Researcher: The nanobody covers a mostly helical surface on an antibiotic biosynthesis monooxygenase from a Steroidobacteraceae bacterium, where aromatic and aliphatic side chains lie among charged ones.

The target sequence is MYRIVWEYDVRPEQITQFEQVYSSEGLWAQFFRNSADYIGTELFRATGETRRYITLDRWRSRAAYEAFRKTFAADYAHLDEWCERLVEHERTLGVTDDGKD

The starting nanobody is QVQLAETGGGLVQPGGARTLSCAASESLDDFISVGWYRQAPGKPRELVAEIILSWYLLYGDSLKGRFTISRDNAANTVNLQMNNLAPEDTALYYCNAFRVRDGIFTDYWGQGTQVTVSS

Numbering runs sequentially along each chain, not by an antibody scheme. How does the nanobody sit?

Modeller: It spans two stretches of the target, T16 to F31 and D75 to R85. CDR2 reaches both, while CDR1 and CDR3 meet the second. Every structure and binding effect here is a computed prediction, plausible but unmeasured.

Researcher: The first mutation is F to A at position 98, in CDR3, where the ring lies against the target's W82 and R85. What happens?

Modeller: Predicted affinity is about unchanged, and the starting sequence remains the working design. Alanine only grazes R85. The binder's V100 gains contact with the target's H78, while its F105 loses the target's E84. The ring appears dispensable, perhaps because the loop adjusts.

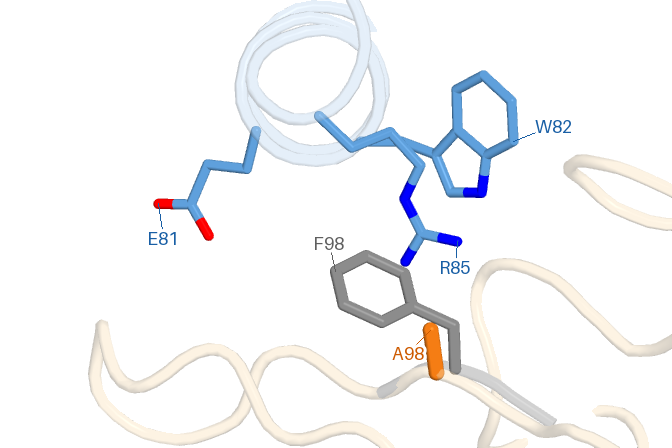
F to A at position 98 near the target's E81, W82 and R85, with the old side chain gray, the new one orange and target residues blue. Only one of the repeated predictions is pictured each time, with dashes for its possible hydrogen bonds; the discussion ignores those that don't recur across predictions.

Researcher: What about I to V at position 52? This CDR2 isoleucine rests on the target's L27 and W82.

Modeller: The design is predicted to bind more weakly, and its placement on the target is uncertain. Valine is one carbon shorter and may not span those two hydrophobic residues as well.

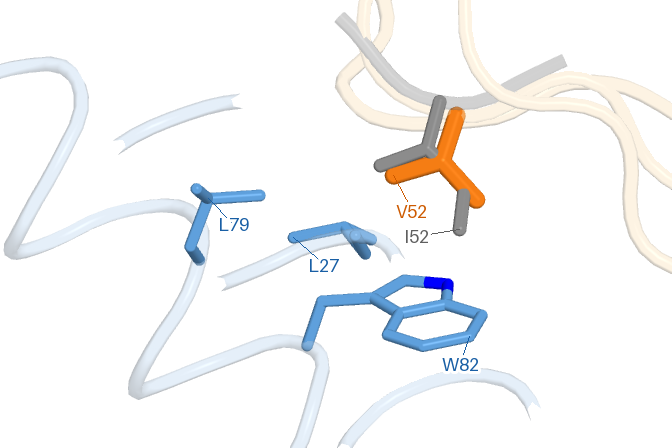
I to V at position 52, with the target's L27, L79 and W82.

Researcher: And F to I at position 98, again replacing the ring that meets the target's W82 and R85?

Modeller: Predicted affinity falls, with no reliable binding arrangement. Since alanine is tolerated, losing the ring is an unlikely explanation. Isoleucine branches next to the backbone and may fit awkwardly.

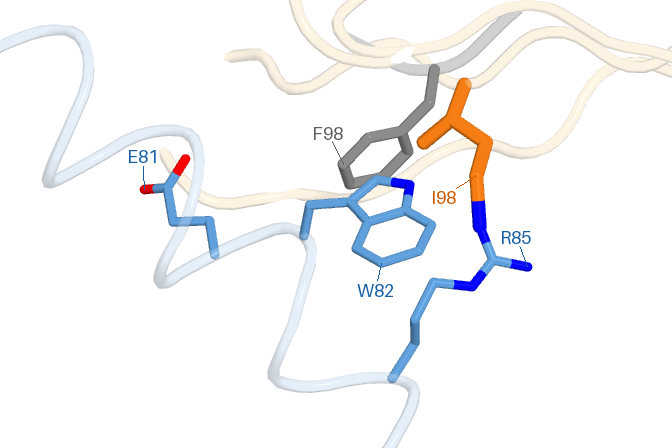
F to I at position 98, with the target's E81, W82 and R85.

Researcher: Next is E to R at position 50, in CDR2. The glutamate touches the target's W82 and forms a salt bridge with its R85.

Modeller: This is predicted to destabilize the complex greatly, and the nanobody has no clear position. A long, positive side chain could both crowd W82 and repel R85.

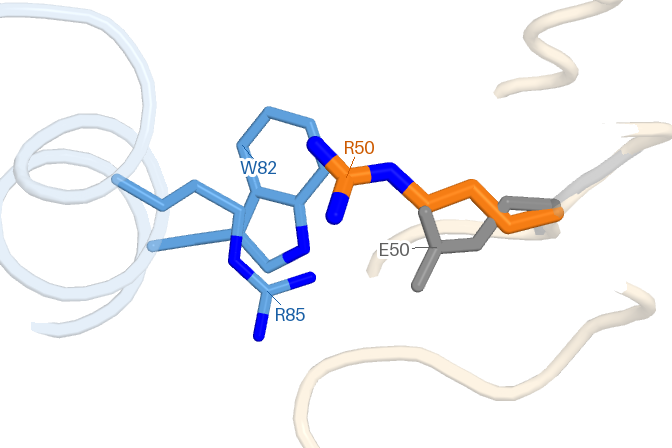
E to R at position 50, laid onto the earlier design's pose, with the target's W82 and R85.

Researcher: How does I to K at position 52 fare, at the contact with the target's L27 and W82?

Modeller: It is expected to reduce affinity, and the binding geometry is unresolved. Lysine probably brings a charge into a hydrophobic spot with nothing to offset the cost of shedding water.

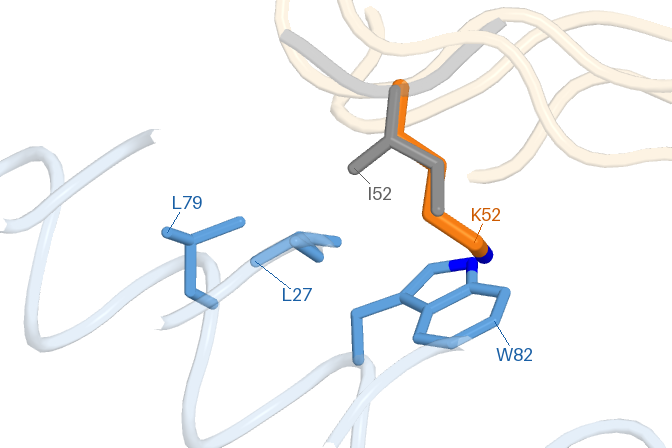
I to K at position 52, laid onto the earlier design's pose, with the target's L27, L79 and W82.

Researcher: Then L to G at position 53, a CDR2 leucine that leans on the target's D75 and L79?

Modeller: That is predicted to impair binding, with no dependable placement. Glycine leaves no side chain to cover L79 and may also loosen the loop.

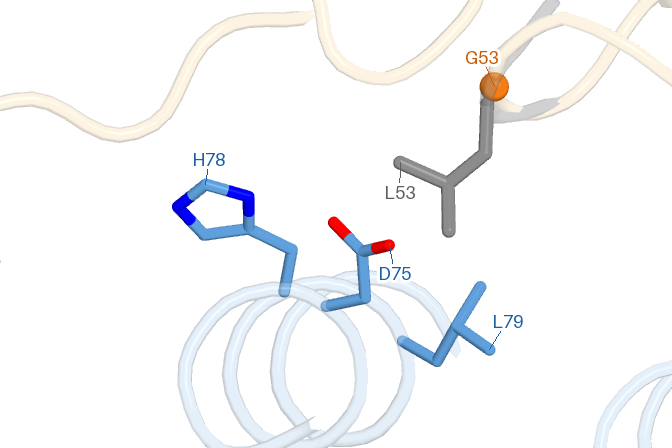
L to G at position 53, laid onto the earlier design's pose, with the target's D75, H78 and L79.

Researcher: In CDR1, the serine hydrogen-bonds to the target's W82. What does S to H at position 33 do?

Modeller: Predicted affinity falls sharply, and no convincing complex emerges. Histidine can form hydrogen bonds too, but its ring is likely too bulky to sit where the small hydroxyl does.

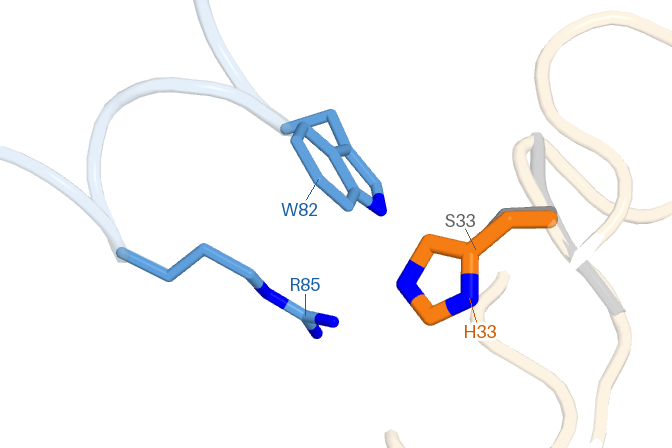
S to H at position 33, laid onto the earlier design's pose, with the target's W82 and R85.

Researcher: Take E to T at position 50, replacing the glutamate that contacts the target's W82 and pairs with R85.

Modeller: The design is predicted to bind far more tightly and becomes the working design. Threonine just brushes W82, and the salt bridge is gone, so the contacts alone don't explain the gain. Possibly glutamate costs more to bury than its salt bridge repays, and a small, neutral residue lets the surfaces settle together.

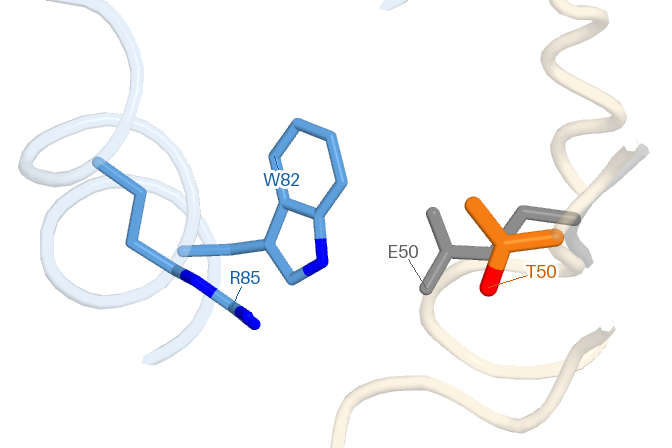
E to T at position 50, with the target's W82 and R85.

Researcher: With T50 in place, the binder's L53 touches the target's D75, H78 and L79. What about L to M at position 53?

Modeller: The mutation is expected to enhance affinity, so it joins T50 in the working design. Methionine meets the same three residues. Its longer, flexible side chain may follow their surface more closely.

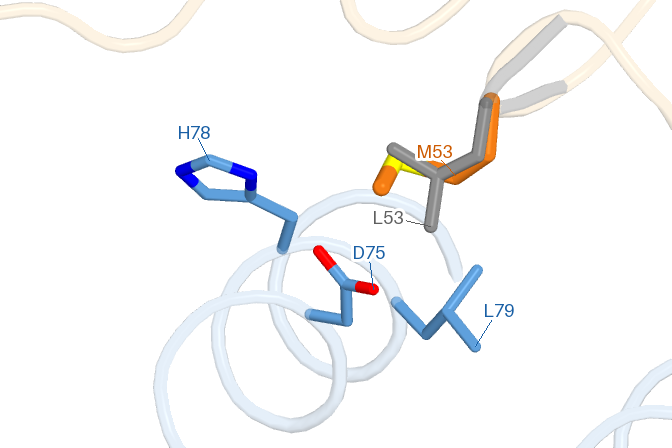
L to M at position 53, with the target's D75, H78 and L79.

Researcher: Now Y to F at position 56, in CDR2. The tyrosine lies along the target's G26, L27 and Q30 and hydrogen-bonds to the backbone of Q20.

Modeller: This design is predicted to bind more weakly. Phenylalanine keeps the ring contacts and adds the target's V21, but it cannot make the hydrogen bond. The hydroxyl seems to be worth more than the extra packing.

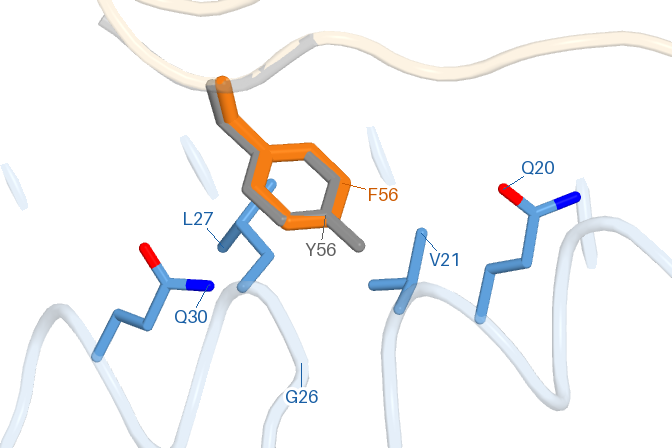
Y to F at position 56, with the target's Q20, V21, G26, L27 and Q30.

Researcher: What of I to Y at position 52, where isoleucine sits against the target's L27 and W82?

Modeller: It is predicted to impair binding severely, leaving the nanobody's placement in doubt. Tyrosine is probably too large. Together with valine and lysine, it suggests a hydrophobic space closely matched to isoleucine.

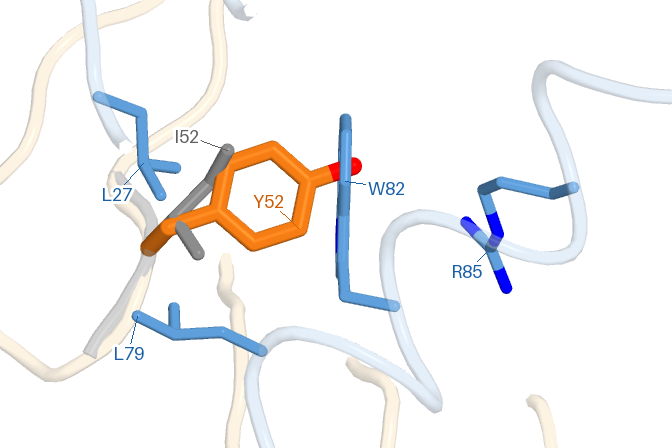
I to Y at position 52, laid onto the earlier design's pose, with the target's L27, L79, W82 and R85.

Researcher: And T to Y at position 50? The threonine makes only glancing contact with the target's W82.

Modeller: Predicted affinity drops steeply, and no arrangement is trustworthy. That light contact evidently doesn't imply room for a ring. Glutamate, arginine and tyrosine are all larger than threonine and all fare worse, which points to limited space.

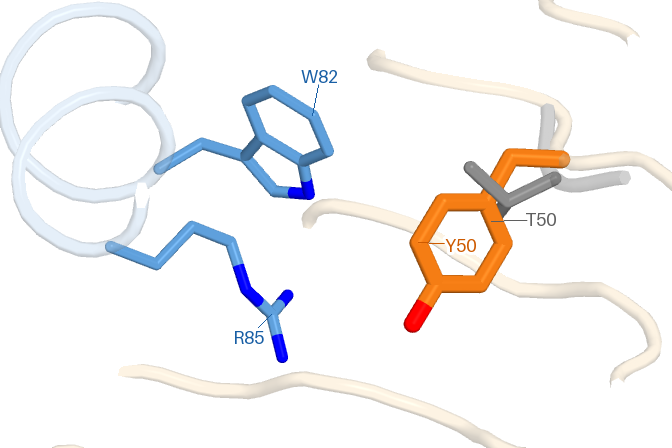
T to Y at position 50, with the target's W82 and R85.

Researcher: Consider S to F at position 33. In the working design, the serine both hydrogen-bonds to the target's W82 and nestles against it.

Modeller: The mutation is predicted to destabilize the complex strongly, with no well-defined binding mode. Phenylalanine cannot keep the hydrogen bond and, like histidine, probably crowds W82.

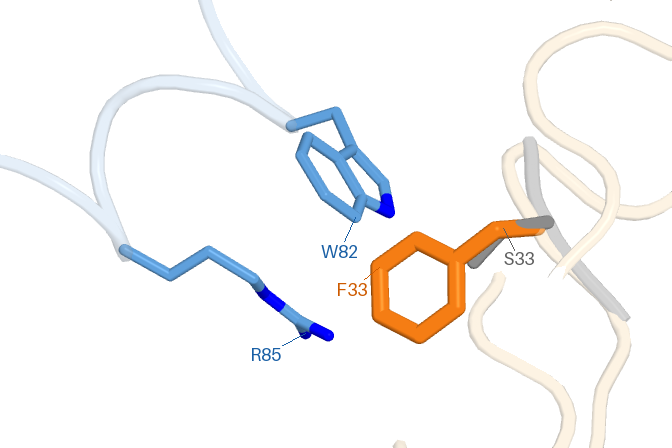
S to F at position 33, laid onto the earlier design's pose, with the target's W82 and R85.

Researcher: The CDR2 leucine at 58 contacts the target's Q17, Q20, V21 and W82. What follows from L to D at position 58?

Modeller: It is expected to reduce affinity greatly, and the docking becomes uncertain. Leucine links both stretches of the target. Aspartate is shorter and would likely bury an unpaired charge beside V21 and W82.

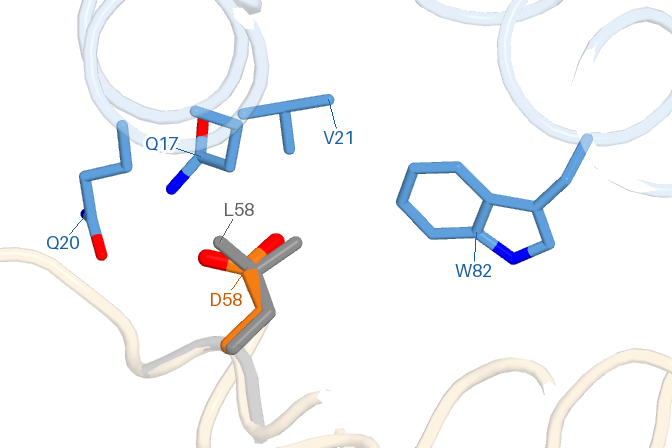
L to D at position 58, laid onto the earlier design's pose, with the target's Q17, Q20, V21 and W82.

Researcher: In CDR3, how about F to R at position 105? The ring rests against the target's E81 and E84.

Modeller: Predicted affinity rises, and the working design now carries R105 along with T50 and M53. Arginine forms salt bridges with both glutamates, and the binder's F98 gains contact with E81. A positive group plausibly suits this acidic patch better than a nonpolar ring does.

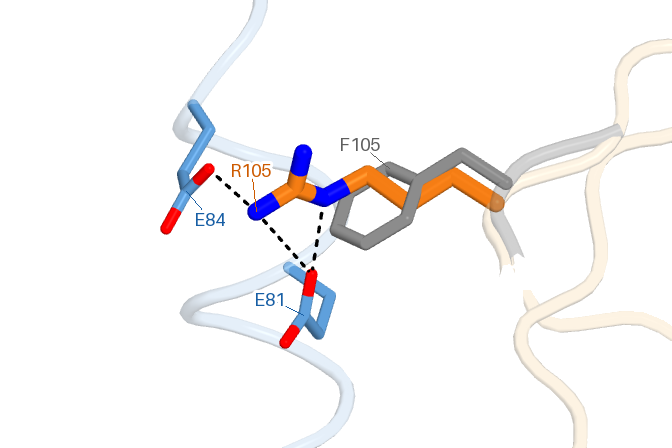
F to R at position 105, with the target's E81 and E84.

Researcher: Then L to I at position 58, where leucine touches the target's Q17, Q20, V21 and W82?

Modeller: That is predicted to impair binding. Isoleucine keeps Q17 and W82 but loses Q20 and V21, and the binder's S33 loses its packing against W82. The two residues are isomers, so shape seems to matter here as well as hydrophobicity.

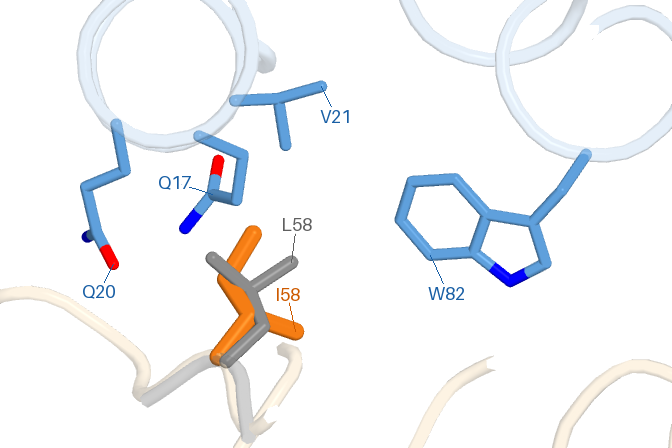
L to I at position 58, with the target's Q17, Q20, V21 and W82.

Researcher: What about Y to H at position 56? In the current working design, the tyrosine covers the target's G26, L27 and Q30.

Modeller: The design is predicted to bind much more weakly and has no reliable placement. The smaller, more polar ring probably covers that surface poorly. Tyrosine's hydrogen bond to the target's Q20 is absent from this working design's model, so losing it is a doubtful explanation here.

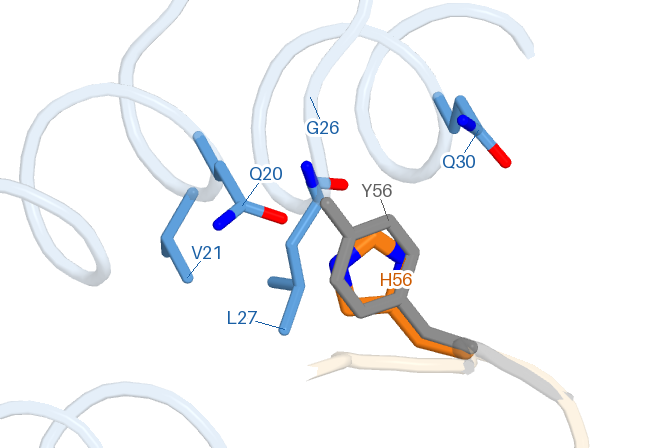
Y to H at position 56, laid onto the earlier design's pose, with the target's Q20, V21, G26, L27 and Q30.

Researcher: In CDR1, I to L at position 32 replaces a residue lying against the target's H78 and W82. How does it fare?

Modeller: Predicted affinity falls a long way, and the complex is poorly defined. Moving the branch may spoil the fit against those rings or shift the binder's neighbouring S33, though there are no dependable contacts to confirm either.

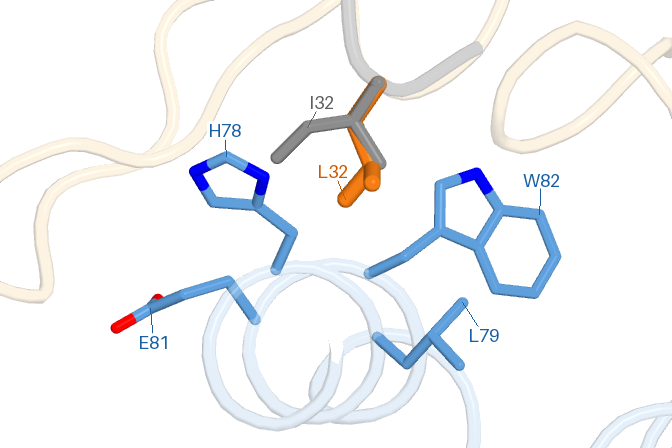
I to L at position 32, laid onto the earlier design's pose, with the target's H78, L79, E81 and W82.

Researcher: And M to G at position 53, where methionine meets the target's D75, H78 and L79?

Modeller: This is expected to reduce affinity substantially. Glycine keeps no consistent contact with the target. As when it replaces leucine, the likely cost is lost hydrophobic cover over this helix.

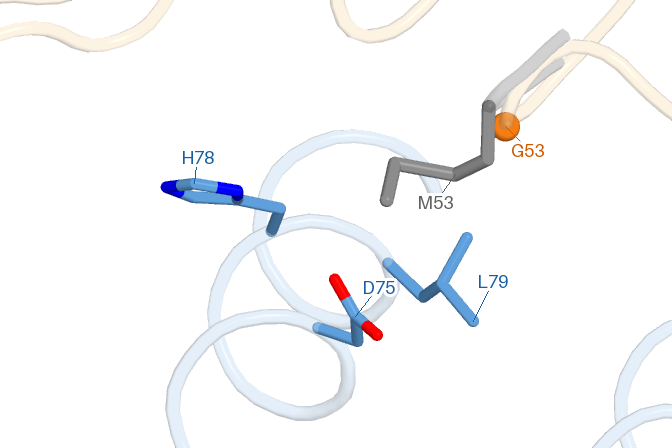
M to G at position 53, with the target's D75, H78 and L79.

Researcher: Which design comes out best overall?

Modeller: The one combining E to T at position 50, L to M at position 53 and F to R at position 105. It is predicted to bind far more tightly than the start, and its interface is modelled with confidence.

Its sequence is QVQLAETGGGLVQPGGARTLSCAASESLDDFISVGWYRQAPGKPRELVATIIMSWYLLYGDSLKGRFTISRDNAANTVNLQMNNLAPEDTALYYCNAFRVRDGIRTDYWGQGTQVTVSS

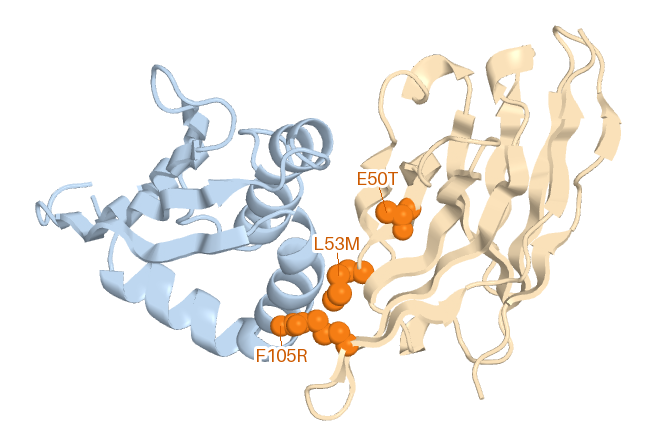
The whole final complex, with the target pale blue, the binder pale orange and the side chains that differ from the start as orange spheres.

Researcher: So what does this target want from a binder?

Modeller: The predictions favor a close fit around the target's W82, with isoleucines at binder positions 32 and 52, leucine at 58, a small hydrogen-bonding serine at 33 and a small, neutral threonine at 50. On either side, they favor tyrosine at 56 over the target's G26, L27 and Q30, and methionine at 53 over its D75, H78 and L79. Arginine at 105 suits the target's acidic E81 and E84. The binder's W55, Y59 and D107 also make contacts, but their importance is untested.

The predictions argue against rings at 33, 50 and 52, charges at 50, 52 and 58, and glycine at 53. Position 98 tolerates alanine but not isoleucine. Even conservative swaps at 32, 52, 56 and 58 lower predicted affinity, so exact shape appears to count as much as chemical class.